# Designing a nanobody against a HicA family toxin

The target is a HicA family addiction module toxin from unclassified Elusimicrobiota, possibly just one domain of it.

Target sequence: MRITPVKTSKIKKLLERHGWVKDRQNGSHIAYIKDNEPRPIIVIDESETDKWLVKQIMGRLNLSKHHFYQEIRKL

Starting nanobody, numbered sequentially along the chain: QVQLQESGGGLVQAGGSLRLSCAASGNILGILFVGWYRQAPGKEREFVAAIVTVGFLYYADSVKGRFTISRDNAKNTVYLQMNSLKPEDTAVYYCASLLERYWGQGTQVTVSS

The predicted pose of the binder on its target:
Amino acid sequence: MRITPVKTSKIKKLLERHGWVKDRQNGSHIAYIKDNEPRPIIVIDESETDKWLVKQIMGRLNLSKHHFYQEIRKL
Amino acid sequence: QVQLQESGGGLVQAGGSLRLSCAASGNILGILFVGWYRQAPGKEREFVAAIVTVGFLYYADSVKGRFTISRDNAKNTVYLQMNSLKPEDTAVYYCASLLERYWGQGTQVTVSS
Repeated sequence: MRITPVKTSKIKKLLERHGWVKDRQNGSHIAYIKDNEPRPIIVIDESETDKWLVKQIMGRLNLSKHHFYQEIRKL
Repeated sequence: QVQLQESGGGLVQAGGSLRLSCAASGNILGILFVGWYRQAPGKEREFVAAIVTVGFLYYADSVKGRFTISRDNAKNTVYLQMNSLKPEDTAVYYCASLLERYWGQGTQVTVSS
């Protein structure tokens, strides 16, 4: 199964559904934070989130490819 | 492309201090969201500290109160001030962008008891 780019608006909604909150934005880089997670998740504020960053976010959320895209489709 | 180079590692006695430097070359974007990670022998790499912007600093619980991350924009450099060092802080320390796309080669920190 291949990882493909995802609309960034959907990535933001997915992060929020998993308890991540936008903390700061500097230029195109947005930091999301969550209680008991010392390391922020970084999103690039473009129309689409590239596959390399999708893969990172998928891993940070502990989602399989199947479950990740299943959630993305509902958003 | 951003290139990152760590320096400042070495051997220090427990209770001592070291300051690590992460110098960036290339565009400054990578330095804006920079973190420190460390890896001890036989362990997974772990997050230590990050600086997102001035005044927005993140620390692993194990280093809070002892380590301070900062940056000097004029020198395009991020620092990790490590105080009250313990033998369990022994590791190779890496600086990296928080997107984990750009990594330095690492600098060894060894804390003797």

Every structure here is a prediction, and all statements about binding are inferred from those predictions, never measured.

1. We begin with F33→Y + F56→Q + Y58→V in the binder, which is expected to hurt. In the starting design, F33 rests against the target's N26, H29, I30 and I42, and F56 against its R24. Y58 hydrogen-bonds to target D23 and covers I33 and P40. The mutant cannot be placed reliably. Removing two aromatic rings from CDR2 may be the cause, but we cannot separate the mutations.

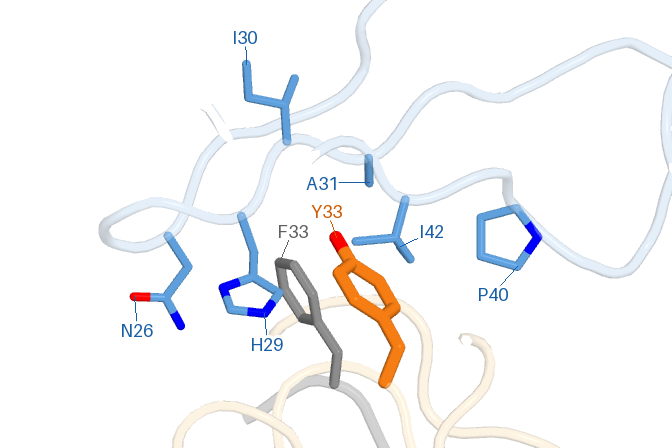
F33→Y near target N26, H29, I30 and I42, with the old side chain gray, the new one orange and target residues blue. Throughout, dashed lines are the polar contacts of just the one model drawn; some don't hold up in repeat predictions, and the text doesn't count them.

2. Next is E100→D in CDR3, which leaves the score about level. The shorter acid still forms a salt bridge with target R39, so either length seems to serve. Binder F33 loses touch with target N26, and we keep the starting design.

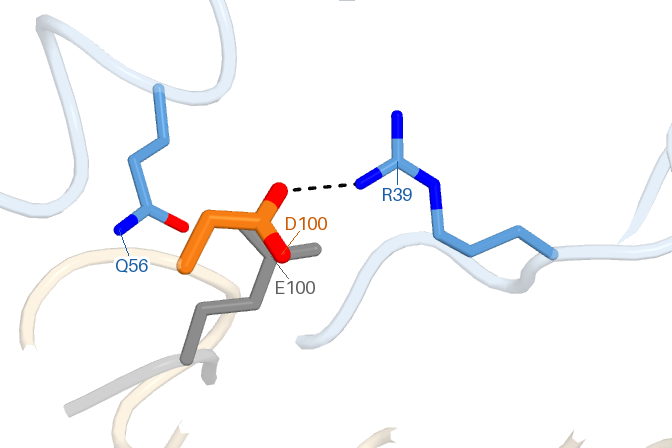
E100→D with target R39 and Q56.

3. L29→S + F33→W + F56→E is inferior by the score, and its position on the target is uncertain. Binder L29 had no consistent contact to lose. Tryptophan may crowd the spot between target H29 and I42, and glutamate, though it could pair with target R24, would also lie near the acidic D23. Both explanations are conjecture.

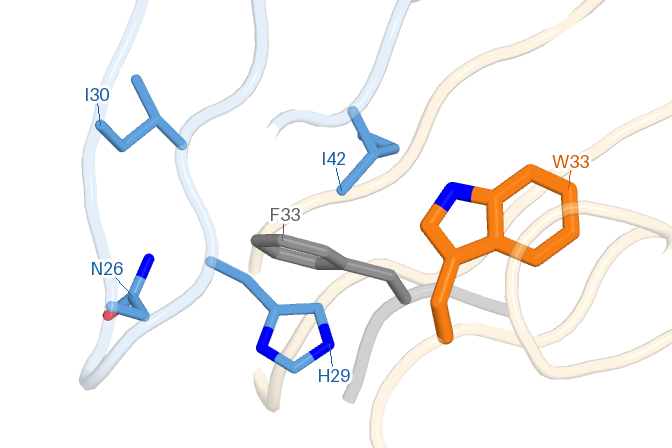
F33→W among target N26, H29, I30 and I42.

4. With L32→Y + T53→N + L98→P, we again expect the change to hurt, and no dependable complex emerges. Previously, binder L32 grazed target N26, T53 leaned on that same residue, and L98 met target I42. Proline restricts the backbone and could distort CDR3, although it is not tested alone.

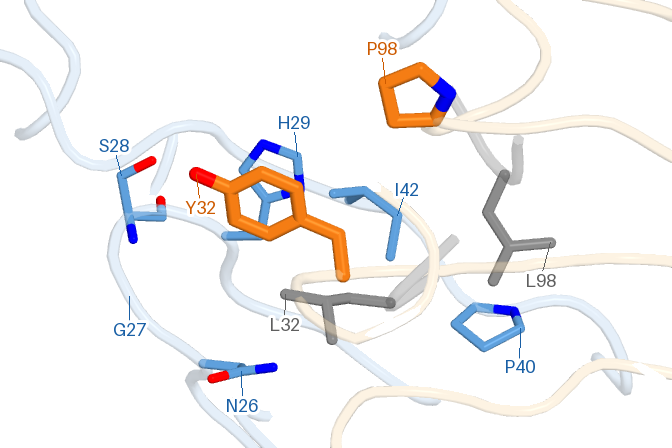
L98→P and L32→Y laid onto the earlier design's pose, near target N26, H29 and I42.

5. Now take L98→Y + L99→A + R101→K, all in CDR3. This mutant is superior by the score and becomes the best design so far. Y98 trades target I42 for H29 and W52, whose rings suit an aromatic neighbor. A99 gives up target H29 and L53 but keeps I42, I44, W52 and the backbone hydrogen bond to Q56. K101 lies along target W52, as arginine did. Elsewhere, binder V52 gains a backbone hydrogen bond to target N26, while F33 leaves that residue. Perhaps the small alanine makes room for the tyrosine, but the credit belongs to the group.

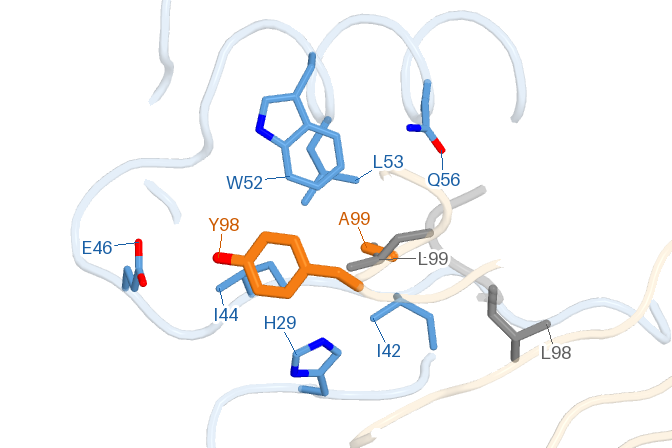
L99→A and L98→Y with target H29, I42, I44, W52, L53 and Q56.

6. Y59→F + Y98→R is expected to hurt badly, and the model no longer settles on a binding position. Binder Y59 only brushed target P38, whereas Y98 sat against H29 and W52. That makes arginine the likelier culprit, since it brings a charge to a largely nonpolar patch.

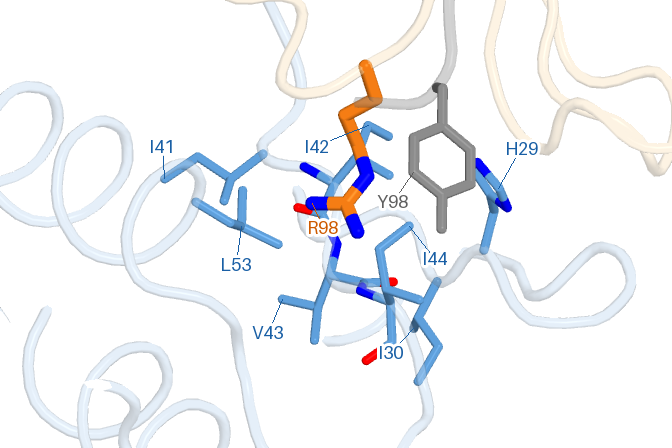
Y98→R laid onto the earlier design's pose, near target H29, I42, I44 and L53.

7. F33→Y on its own makes no real difference to the score and is not kept. The CDR1 ring holds on to target H29 and I42 but leaves P40, and its new hydroxyl finds no partner. Binder Y37 gains a hydrogen bond to target R39, and F56 reaches target D23. This tolerance suggests that the CDR2 mutations were the trouble in the first mutant.

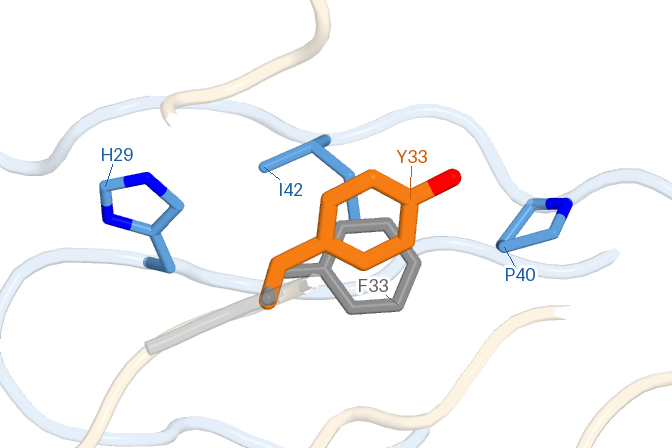
F33→Y beside target H29, P40 and I42.

8. Moving to CDR2, V52→I is far superior by the score, and we carry it forward. Valine offered just its backbone hydrogen bond to target N26. Isoleucine preserves that bond and also nestles against target R24, N26, H29 and A31. Binder T53 picks up target R24, and F56 picks up D23. This single mutation adds only one carbon, which appears to fill a gap against the target's strands.

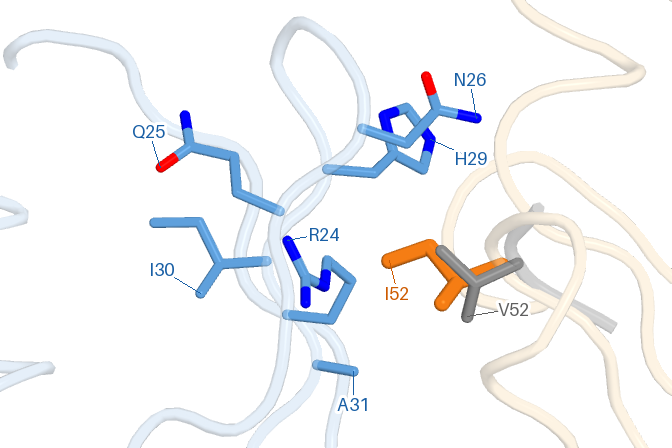
V52→I against target R24, N26, H29 and A31.

9. L32→I + F33→Y + T53→G is expected to hurt considerably. I32 still touches target N26 and H29 but lacks leucine's backbone hydrogen bond to N26. Y33 retains only target I42, and G53 gives up R24 and merely skims N26. Binder I52 also loses target R24 and N26, hydrogen bond included, so the grip around N26 seems to loosen as a whole.

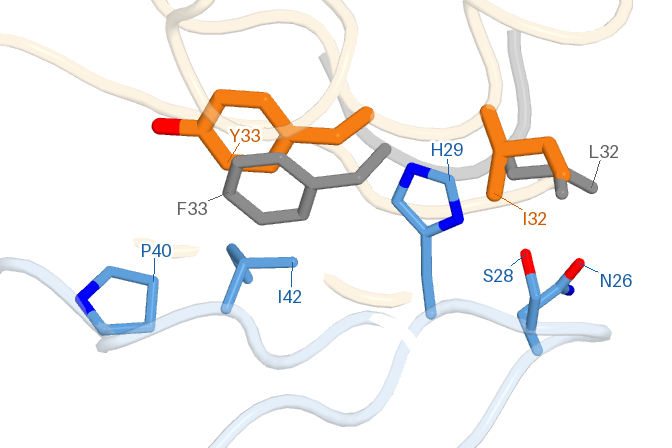
L32→I and F33→Y near target N26, H29, P40 and I42.

10. We expect F56→R + E100→D to help, and this mutant takes over as the best design so far. Where phenylalanine simply lay against target D23 and R24, arginine forms a salt bridge with D23 while staying alongside R24. D100 keeps the salt bridge to target R39. Binder Y37 gains a hydrogen bond to R39, and I52 slips off target H29. Since E100→D alone was neutral earlier, the new charge pair probably explains the gain.

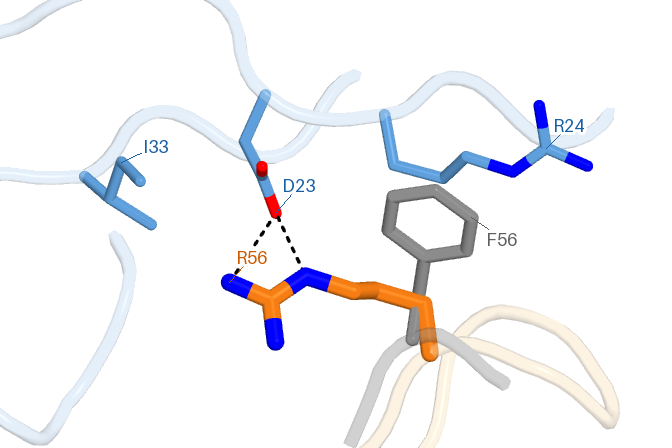
F56→R with target D23, R24 and I33.

11. K101→Y, a single mutation in CDR3, is far inferior by the score. Lysine lay along target W52, and with tyrosine there is no trustworthy placement. Both lysine and arginine have been compatible here, so a flexible, positively charged chain may suit that tryptophan better than a rigid ring does.

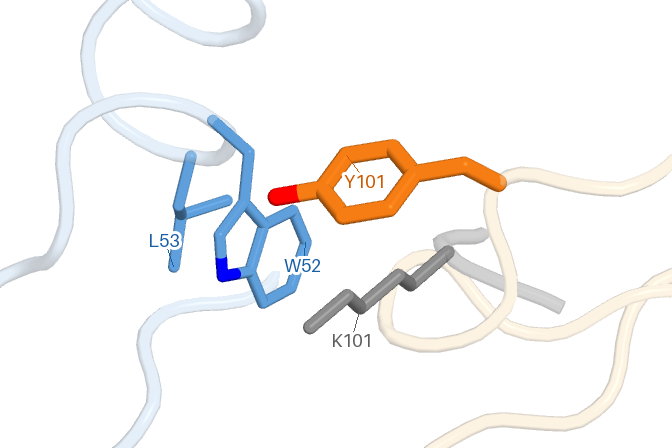
K101→Y laid onto the earlier design's pose, beside target W52 and L53.

12. For L32→I + F33→Y + G55→T, the score says inferior. I32 loses target N26, including the backbone hydrogen bond, and Y33 again keeps only I42. T55 makes a glancing contact with target R24, where glycine had nothing steady. That seems poor compensation, because binder I52 also loses target R24, Q25 and its hydrogen bond to N26.

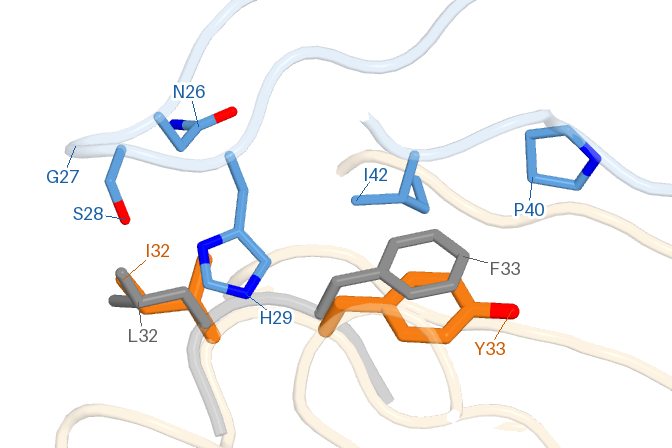
L32→I and F33→Y with target N26, H29, P40 and I42.

13. We return to L32→I + F33→Y + T53→G, now with R56 and D100 present. The score is essentially unchanged, and the mutant is set aside. Binder positions 32 and 52 again lose their hydrogen bonds to target N26, and G53 hardly reaches it. Y33 keeps target P40 and I42 but not H29, while I52 trades Q25 and A31 for H29. The new salt bridge might steady CDR2, but the contacts do not clearly explain why these mutations cost so much more before.

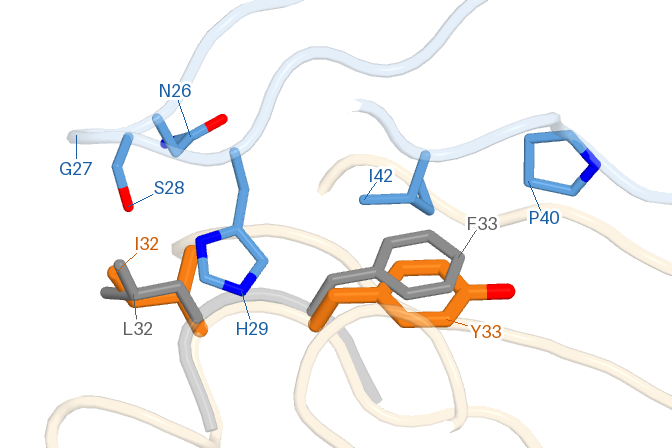
L32→I and F33→Y around target N26, H29, P40 and I42.

14. F33→Y + T53→G is expected neither to help nor to hurt, so the best design so far stands. Y33 keeps target H29, P40 and I42, while glycine gives up most of threonine's contact with N26. Binder I52 gains target H29 and loses its hydrogen bond to N26, so that bond alone does not seem decisive.

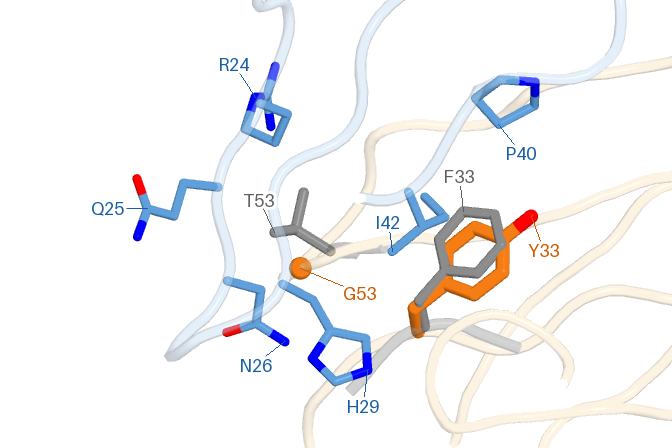
F33→Y and T53→G near target N26, H29, P40 and I42.

15. In CDR1, L29→R + F33→Y scores about even and is not adopted. Arginine, like leucine, only just reaches target H29, so binder position 29 looks peripheral. Y33 stays on target P40 and I42 and lets go of H29.

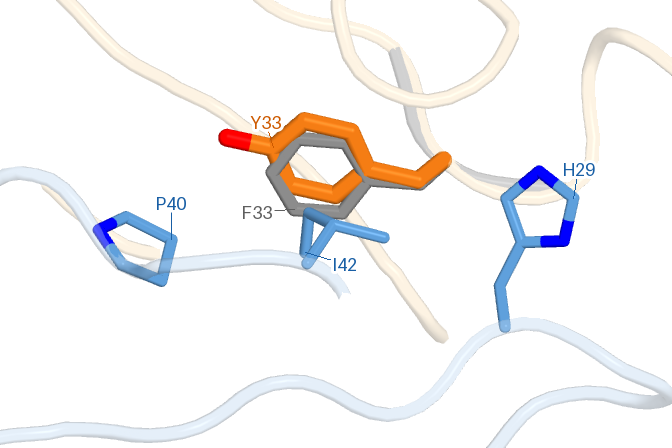
F33→Y next to target H29, P40 and I42.

16. L32→N + F33→I + I52→N is expected to hurt severely and yields no credible binding arrangement. The original residues together covered target R24, Q25, N26, H29, A31, P40 and I42. Exchanging two greasy side chains for polar amides and removing the aromatic ring plausibly undoes that fit, though the shares of blame are unknown.

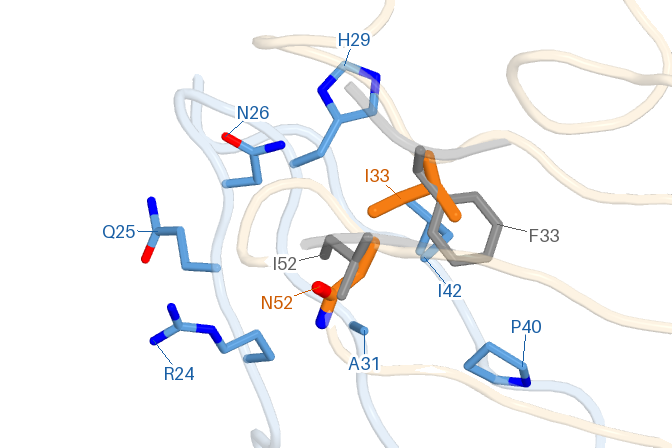
I52→N and F33→I laid onto the earlier design's pose, near target R24, N26, H29, A31 and I42.

17. I52→V + Y98→L restores two starting residues and is much inferior by the score. V52 keeps only target R24, losing Q25, A31 and N26 with its hydrogen bond. L98 still meets target H29 and I44 but misses W52. Binder L32 loses its bond to N26, and F33 trades target P40 for A31. This agrees with the earlier gain from isoleucine, but leaves the tyrosine's own contribution unresolved.

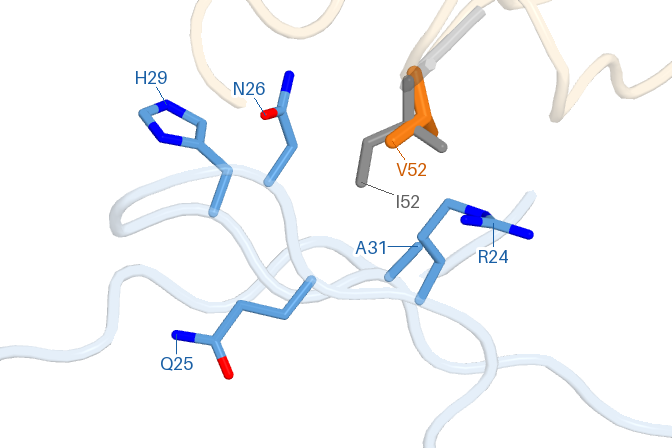
I52→V with target R24, Q25, N26, H29 and A31.

The best design overall is mutant 10, carrying V52→I + F56→R + L98→Y + L99→A + E100→D + R101→K. It is far superior to the start by the score, and its interface is predicted with confidence.

Final sequence: QVQLQESGGGLVQAGGSLRLSCAASGNILGILFVGWYRQAPGKEREFVAAIITVGRLYYADSVKGRFTISRDNAKNTVYLQMNSLKPEDTAVYYCASYADKYWGQGTQVTVSS

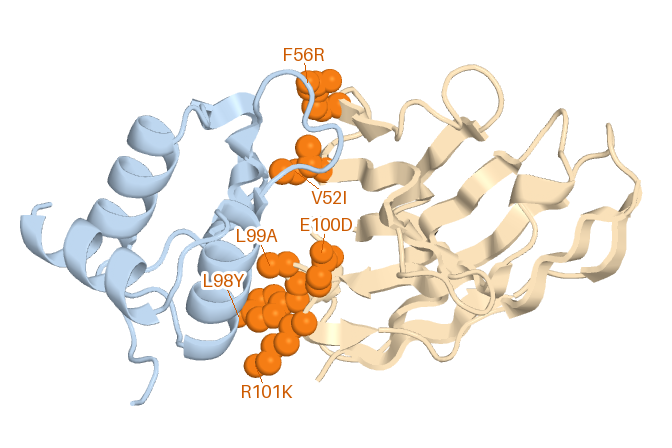
The final complex, with the target pale blue, the binder pale orange and side chains that differ from the start as orange spheres.

So what does this target want? Along its strands, the predictions favor isoleucine over valine at binder position 52, filling the space by target R24, N26 and A31. They favor arginine at 56 to pair with target D23, which binder Y58 also hydrogen-bonds. Binder L32 holds target N26, and position 33 accepts phenylalanine or tyrosine against target I42.

Around target W52, the favored CDR3 combines an aromatic Y98, a small A99 whose backbone bonds to target Q56, and a flexible, positive K101. Target R39 takes either acid at binder position 100, supported by framework Y37 and F47. Binder positions 29 and 53 look more forgiving in the final design.

The clearest thing to avoid is tyrosine at binder position 101. On the weaker evidence of combined mutations, the predictions also disfavor proline or arginine at 98, glutamine or glutamate at 56, losing the ring at 33 or 58, and asparagine at 32 or 52.